# Shaping a nanobody against cgi121

The nanobody covers a largely helical surface of cgi121, a subunit of the EKC/KEOPS complex from Schizosaccharomyces pombe. One helix offers hydrophobic side chains and then a run of charged ones, while residues near both ends of the chain add further nonpolar surface.

Target sequence: MILPLFPETQVHVFVYENVSNCAAIHEQLISQNPIYDYAFLDAATILYKKQVYSAIIRALEDRRDEQMKTKTIHSEVILSLSPKTEISSAFRQFSMTKKSKNIVVVKIDSKLTEEEEFERLDKLVEGNRVEFSDEELQKLIDFKVLKKNYKLDPSTLENPLASILSSIALRGYS

Starting nanobody: DVQLVESGGGLVQAGGSLRLSCAASGFTFTSYAMYWGRQAPGKGREWVSGISWRGGSTAYASSVKGRFTISRDNAKNTLYLQMNNLKPEDTALYYCAAGLFPYSTDEADYDYWGQGTQVTVSS

Folding the sequences together gives this model.
Amino acid sequence: MILPLFPETQVHVFVYENVSNCAAIHEQLISQNPIYDYAFLDAATILYKKQVYSAIIRALEDRRDEQMKTKTIHSEVILSLSPKTEISSAFRQFSMTKKSKNIVVVKIDSKLTEEEEFERLDKLVEGNRVEFSDEELQKLIDFKVLKKNYKLDPSTLENPLASILSSIALRGYS
Amino acid sequence: DVQLVESGGGLVQAGGSLRLSCAASGFTFTSYAMYWGRQAPGKGREWVSGISWRGGSTAYASSVKGRFTISRDNAKNTLYLQMNNLKPEDTALYYCAAGLFPYSTDEADYDYWGQGTQVTVSS
Repeated sequence: MILPLFPETQVHVFVYENVSNCAAIHEQLISQNPIYDYAFLDAATILYKKQVYSAIIRALEDRRDEQMKTKTIHSEVILSLSPKTEISSAFRQFSMTKKSKNIVVVKIDSKLTEEEEFERLDKLVEGNRVEFSDEELQKLIDFKVLKKNYKLDPSTLENPLASILSSIALRGYS
Repeated sequence: DVQLVESGGGLVQAGGSLRLSCAASGFTFTSYAMYWGRQAPGKGREWVSGISWRGGSTAYASSVKGRFTISRDNAKNTLYLQMNNLKPEDTALYYCAAGLFPYSTDEADYDYWGQGTQVTVSS
């Protein structure tokens, strides 16, 4: 996918359910293995496509403006999902963990088609690919986690999109 | 009450310039991406330009790129469109819009619209 605001940047997003090897992937991420240069998110924290794309856009803007807080664009995406500025909290709240079961995987600056990137990623992830769609994401979300991460009350939890997108936009600027 | 109020339209000769403004109120301006669209007589609506919530990223329709400049002043809650080297085909009703999603040319993703300001370019 090409984002109109970043026409030279190709982005791919994949969703996997029933992933059996999150612990192995997590170990590779800690070891900084370059083959695993993706953002691995816990799908229990992701309700909307727009949530992911807004974090990607935020990370890309911060990179362009030399305002990144983390070492890589993929780690910056993880930070950008958070309403708070603290890096370690963002990773605890949104990153895939050893115990994650469903994941959202983001590749930024891809030089590959979506199918080619999928073929590479599919060698790393032992799970079932599903469509990146609000319908599929809704099946994988944990609403208790979503409420905690974005401090949603009962009224905003009915339609949390505006609160979530505002949190991503305003982090560090309010 | 959310309001988006455009101004700065008018009659201008081909090759001339205009600056449109869109005054926003009733929402947190800095959490919204802002857009300009236009509708020529007898035609559908056309996306013209978009700007991210803090003004760092801009995008333009190919028909206006290099001639039009979108900007925003977040201290004044105001969106602008500087239109240079105007052509008769730029004649349209110009309207601003706001959307929480910073990245759409699809009007279905917009939350608020202005009523528009008329721009007429004579040959």

Numbering runs sequentially along each chain and follows no antibody scheme. All structures and binding changes here are computed by a model, not measured.

At the start, the binder's CDR1 lies against target Ser166 and Leu170. CDR2 spans from target Glu61 and Arg64 to Ala169 and Tyr173. CDR3 covers target Pro4, Leu5, Tyr53, Ile57 and Leu165, and forms a salt bridge with target Lys50.

## Design 1: T30S and R54Y

With T30S in CDR1 and R54Y in CDR2, the nanobody is predicted to bind far worse. Binder Thr30 only grazes target Leu170, whereas binder Arg54 rests on target Tyr173 and hydrogen-bonds to the Ala169 backbone. Losing the arginine seems the likelier cause, but the mutant cannot be placed reliably and the mutations are not separated. The starting design stays.

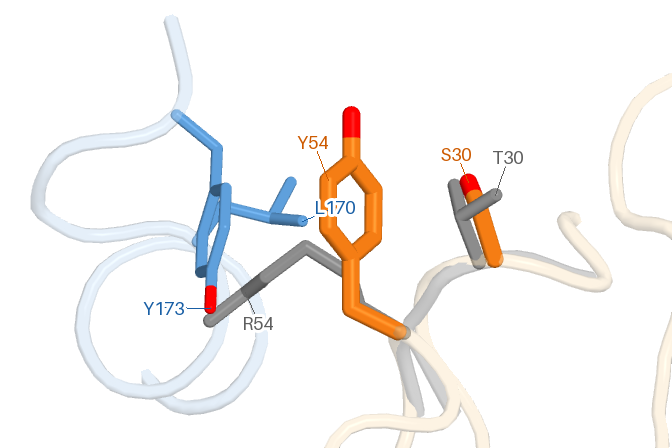
R54Y and T30S near target Leu170 and Tyr173, with the old binder laid onto the new pose, old side chains gray, new ones orange and target residues blue. Each close-up shows one of several predicted models, with close polar atoms joined by dashes; only those that persist from model to model count as bonds in the text.

## Design 2: T30D

T30D alone is predicted to boost binding, giving a new best design so far. Like the threonine, the aspartate only brushes target Leu170, so direct contacts do not explain the gain.

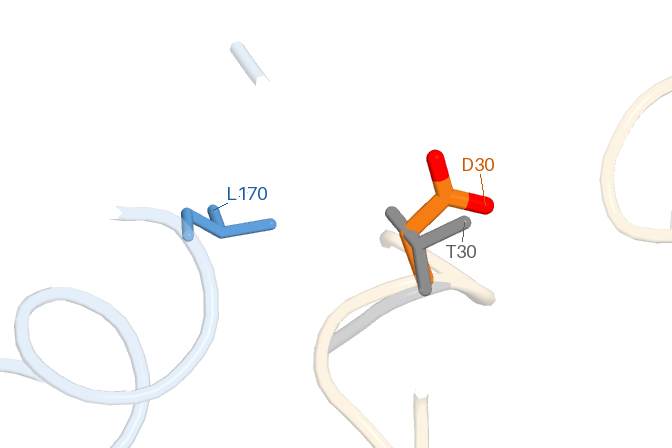
T30D beside target Leu170.

## Design 3: D30K, S52T and G56S

Combining D30K with the CDR2 mutations S52T and G56S leaves predicted binding about the same. Binder Lys30 settles against target Leu170, and Thr52 keeps the hydrogen bond to target Glu61. Binder Ser56 adds its own bond to that glutamate while retaining the backbone bond to target Arg64. The extra contacts bring no net benefit, and design 2 stays.

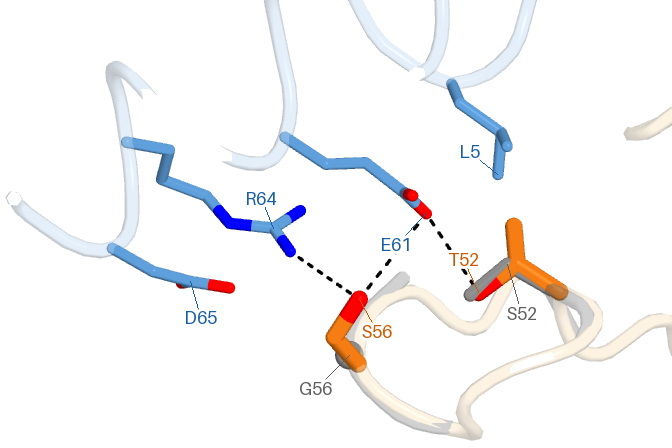
G56S and S52T with target Leu5, Glu61, Arg64 and Asp65.

## Design 4: D30S and S31V

The CDR1 pair D30S and S31V is expected to bind about as well as design 2 and is not kept. Binder position 30 stays peripheral, and Val31 lies against target Ser166 and Leu170 as the serine does. The larger, greasier side chain finds no new partner.

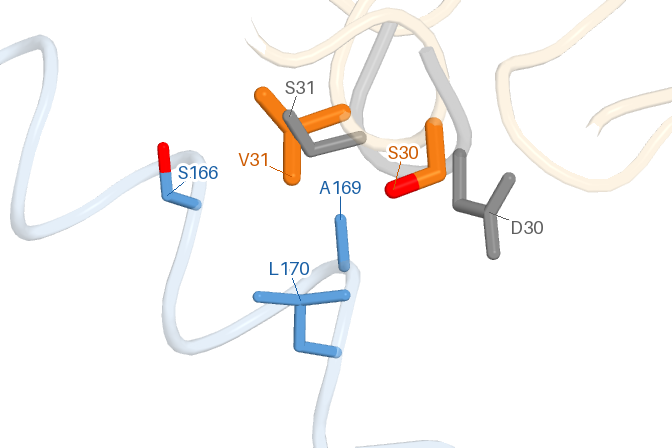
S31V and D30S with target Ser166, Ala169 and Leu170.

## Design 5: D30S and S104Y

D30S with S104Y in CDR3 is expected to give a weaker binder, so both are dropped. Binder Tyr104 reaches target Leu5, where the serine has no lasting contact. However, binder Tyr103 loses that same leucine and Pro102 leaves target Ser54. The new ring may displace its neighbours at a cost that added CDR1 and CDR2 contacts do not repay, although D30S could contribute.

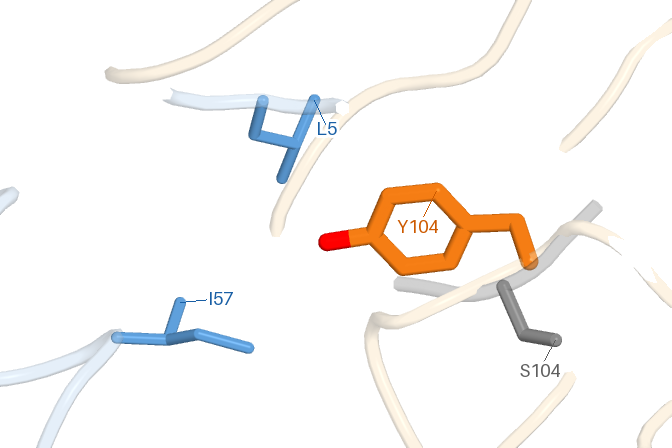
S104Y with target Leu5 and Ile57.

## Design 6: G56R, A59L and A108S

The design carrying G56R and A59L in CDR2 and A108S in CDR3 is predicted to bind better, and all three mutations carry forward. Binder Gly56 offers only a backbone hydrogen bond to target Arg64. Arginine keeps it, forms salt bridges with target Asp62 and Asp65, and hydrogen-bonds to target Gln67 and the Glu61 backbone. A long, positive side chain suits this acidic patch, apparently despite the nearby charge of target Arg64.

Binder Leu59 also gains contact with target Pro4, and Phe101 with target Ile57, while binder Ser108 stays off the interface. Arg56 is the most plausible contributor, though it is not isolated.

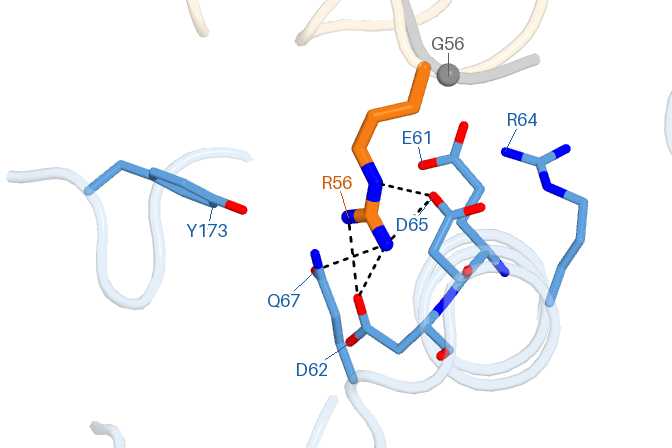
G56R among target Glu61, Asp62, Arg64, Asp65 and Gln67.

## Design 7: W53N, R54L, R56L, S57M and Y103E

W53N, R54L, R56L and S57M in CDR2, together with Y103E in CDR3, make the nanobody far less likely to bind, by the model. No dependable pose emerges. The mutations remove the tryptophan lying on target Arg58 and Ala169, strip polar groups facing the acidic patch, and put a charge where a ring meets target Leu5. Any of these could matter, and design 6 stays.

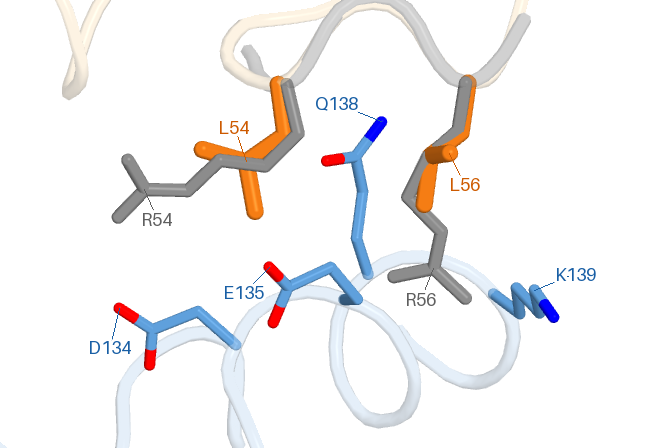
R56L and R54L with target Asp134, Glu135, Gln138 and Lys139, the old binder laid onto the new pose.

## Design 8: D30S, R56G and S108A

D30S with the reversions R56G and S108A is predicted to diminish binding greatly, and the set is discarded. Binder Gly56 retains the backbone bond to target Arg64 but none of the arginine's side-chain network, and binder Ser52 loses its bond to target Glu61. Contacts at binder positions 30 and 108 are unchanged, which points to Arg56 as the main loss without proving it.

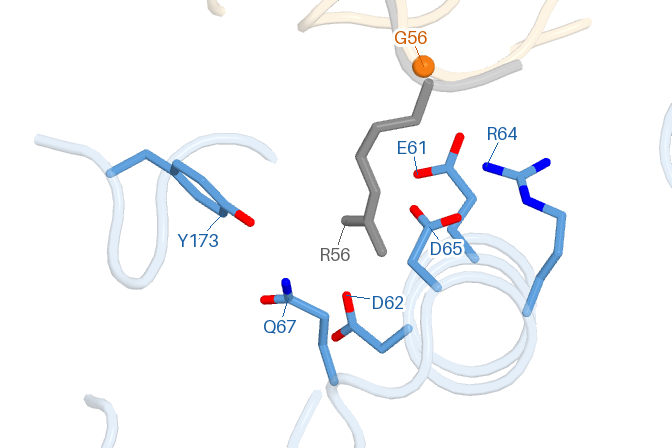
R56G with target Glu61, Asp62, Arg64, Asp65 and Gln67.

## Design 9: W53S, R54V, R56Y, L100Y and P102L

W53S, R54V and R56Y in CDR2, plus L100Y and P102L in CDR3, are expected to yield a much weaker binder. Besides removing the tryptophan and both arginines, they enlarge binder Leu100, which sits on target Ala162 and Leu165, and replace the rigid proline on target Ile57. The modelled placement is too uncertain to assign blame. Design 6 remains the best design so far.

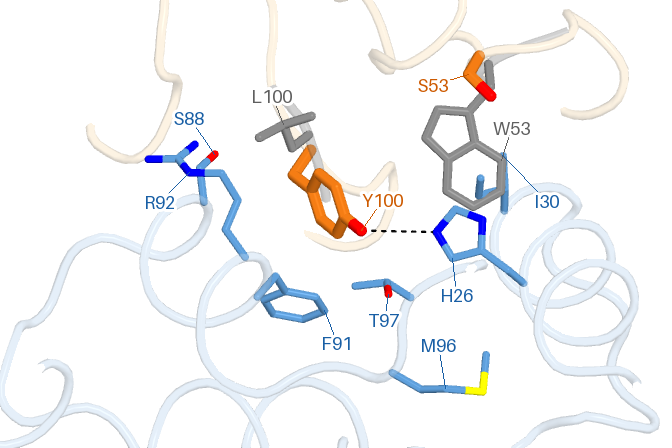
L100Y and W53S with target His26, Ile30, Phe91, Arg92 and Met96, the old binder laid onto the new pose.

## Design 10: D30S, S31A, S52T, G99A and Y103F

Spread across all three CDRs, D30S, S31A, S52T, G99A and Y103F are predicted to boost binding, making this the best design so far. Binder Ala31 gives up a hydrogen bond to target Ser166 but stays against it and Leu170. Binder Thr52 adds packing to its hydrogen bond with target Glu61, and Phe103 covers target Leu5 without needing a hydroxyl. Binder Ala99 has no stable partner.

Elsewhere, binder Arg54 regains its bond to the target Ala169 backbone, and Arg56 adds packing against target Asp65. The overall fit may be closer, but no single mutation can take the credit.

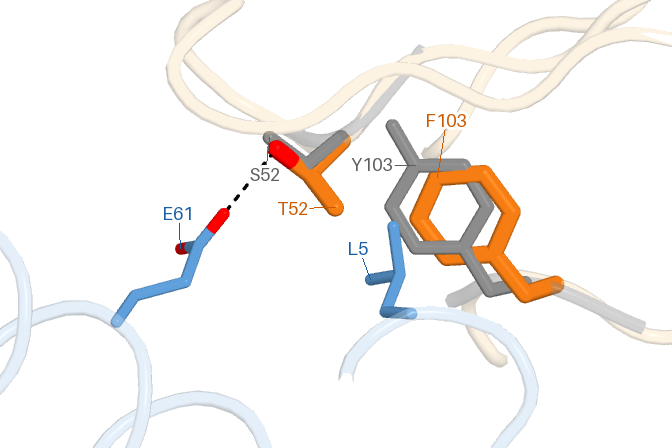
Y103F and S52T with target Leu5 and Glu61.

## Design 11: D111E

D111E in CDR3 makes no appreciable difference to predicted binding and is not adopted. The charge is conserved, and neither side chain engages the target consistently.

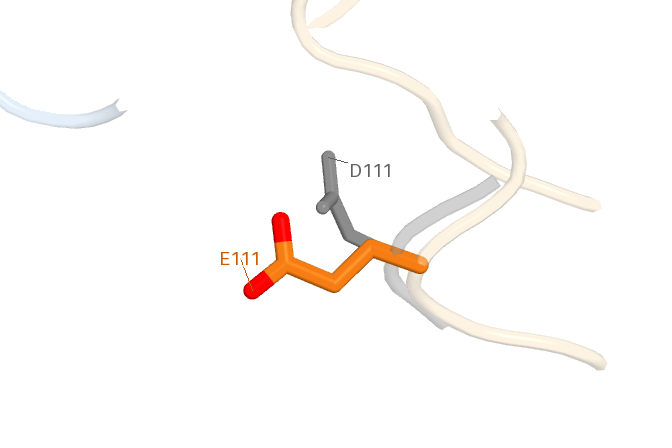
D111E, with no target residue close enough to draw.

## Design 12: T58D

With T58D in CDR2, the nanobody is about as likely to bind, by the model, so design 10 stays. Either residue only skims target Leu5. Nearby gains and losses may cancel: binder Arg54 picks up a salt bridge with target Glu61, while Arg56 loses its packing against target Asp65.

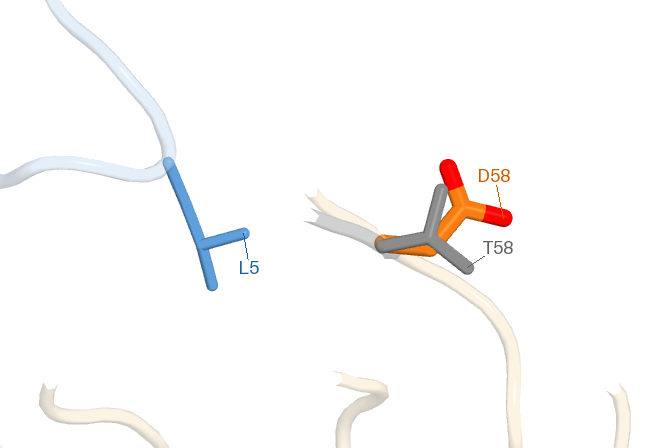
T58D beside target Leu5.

## Design 13: E107F

E107F in CDR3 leaves expected binding essentially unchanged and is not kept. Binder Trp53 shifts from target Ile57 and Arg58 toward Ser54, but the new ring, like the glutamate, finds no lasting partner. Added hydrophobicity probably helps little where it is not buried against the target.

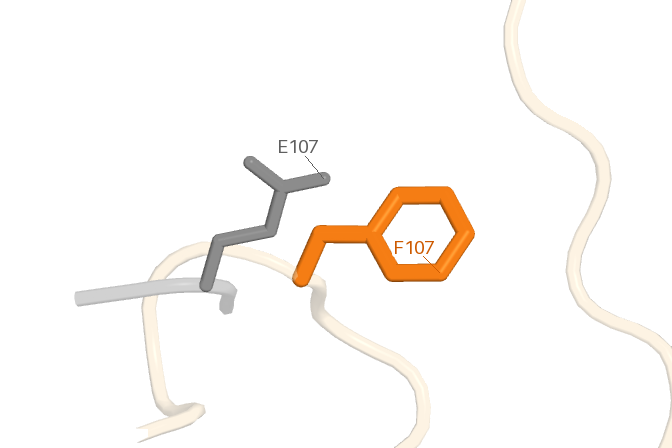
E107F, with no target residue near enough to show.

## Design 14: G55S and A99G

G55S in CDR2 with the CDR3 reversion A99G is predicted to bind worse, and design 10 stays. Neither position holds a target contact before or after, so the contacts offer no clear explanation. Glycine allows backbone angles that serine disfavors, and the loop between binder Arg54 and Arg56 may need that freedom.

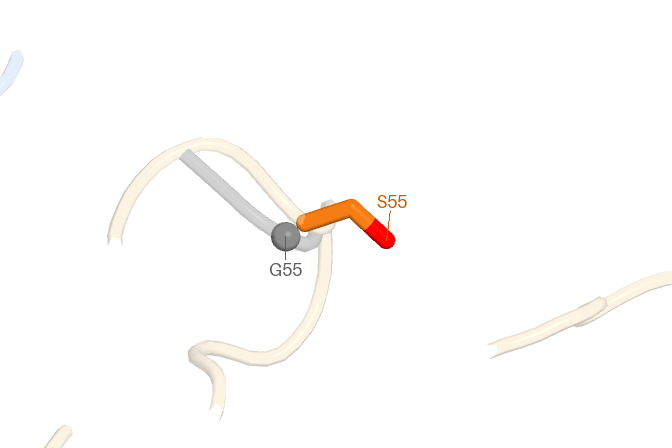
G55S, with no target residue close enough to draw.

## Design 15: G50A and A99G

Pairing G50A in CDR2 with A99G gives about the same predicted binding as design 10, which is retained. Again, neither position engages the target steadily. Since A99G is tolerated here, G55S becomes the likelier cause of the loss in design 14.

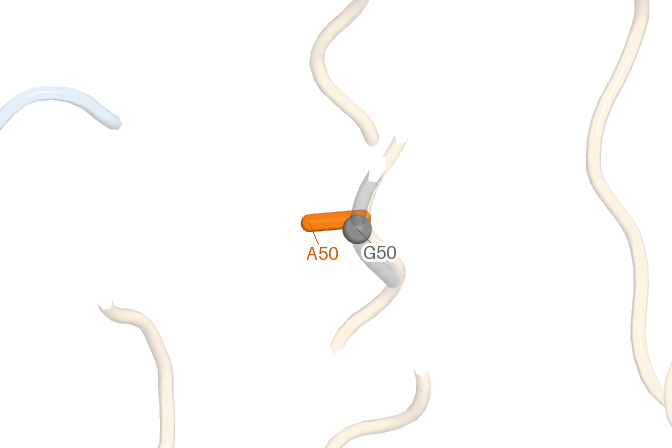
G50A, with no target residue near enough to show.

## Design 16: S30N and L100I

S30N in CDR1 and L100I in CDR3 are expected to make a stronger binder, and both carry forward. Binder Asn30 lightly meets target Tyr173 as well as Leu170. Binder Ile100 lets go of target Ala162 but keeps Leu165 and Ser166.

Further along CDR3, Pro102 gains target Ser54 and Thr105 gains target Pro4, while binder Thr28, Trp53 and Leu59 lose some packing. The beta-branched isoleucine may reseat the loop, though its effect cannot be separated from that of Asn30.

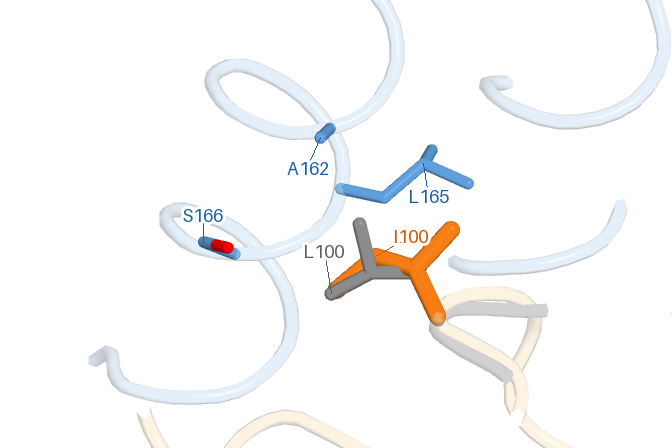
L100I with target Ala162, Leu165 and Ser166.

## Design 17: R54I

R54I in CDR2 is predicted to diminish binding and is not kept. Isoleucine still lies against target Tyr173 and removes a positive charge near target Arg58, but its side chain cannot hydrogen-bond to the target Ala169 backbone. Binder Arg56, Phe101 and Phe103 also lose some packing. This single mutation suggests that the arginine's reach and polar tip are worth more than the repulsion costs.

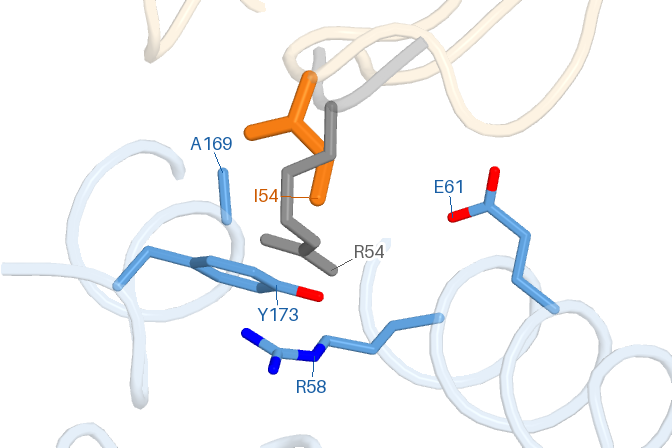
R54I with target Arg58, Glu61, Ala169 and Tyr173.

## The resulting nanobody

Design 16 is the best overall. It is predicted to bind far better than the start, with a confidently modelled interface, and carries T30N, S31A, S52T, G56R, A59L, G99A, L100I, Y103F and A108S.

Final sequence: DVQLVESGGGLVQAGGSLRLSCAASGFTFNAYAMYWGRQAPGKGREWVSGITWRGRSTLYASSVKGRFTISRDNAKNTLYLQMNNLKPEDTALYYCAAAIFPFSTDESDYDYWGQGTQVTVSS

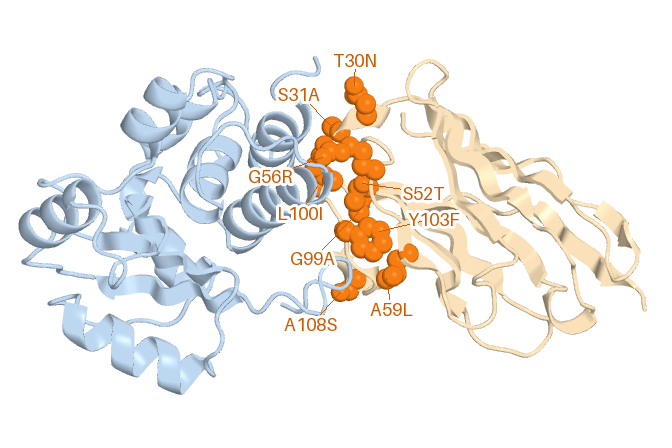
The whole final complex, with the target pale blue, the binder pale orange and side chains that differ from the start as orange spheres.

## What cgi121 wants from a binder

In CDR2, the predictions favor arginine at binder position 56, reaching target Asp62, Asp65 and Gln67, and at position 54, lying on target Tyr173 and bonding to the Ala169 backbone. Small hydroxyl side chains at binder positions 52 and 57 pair with target Glu61. Binder Trp53 covers target Arg58 and Ala169, although it is never mutated alone.

Elsewhere, the favored interface is mostly nonpolar. Binder Ala31 and Ile100 meet the target helix bearing Leu165, Ser166 and Leu170. Binder Phe101 and Pro102 cover the patch around target Tyr53 and Ile57, and Phe103 covers target Pro4 and Leu5. Binder Asp109, never varied, supplies the salt bridge to target Lys50.

The predictions argue against replacing either arginine or rewriting several central CDR2 contacts at once. More tentatively, they favor keeping binder Gly55 and avoiding a bulky ring at position 104. Single mutations at binder positions 58, 107 and 111 bring no predicted gain, whereas position 30 can matter despite minimal contact, so visible contacts are only a partial guide.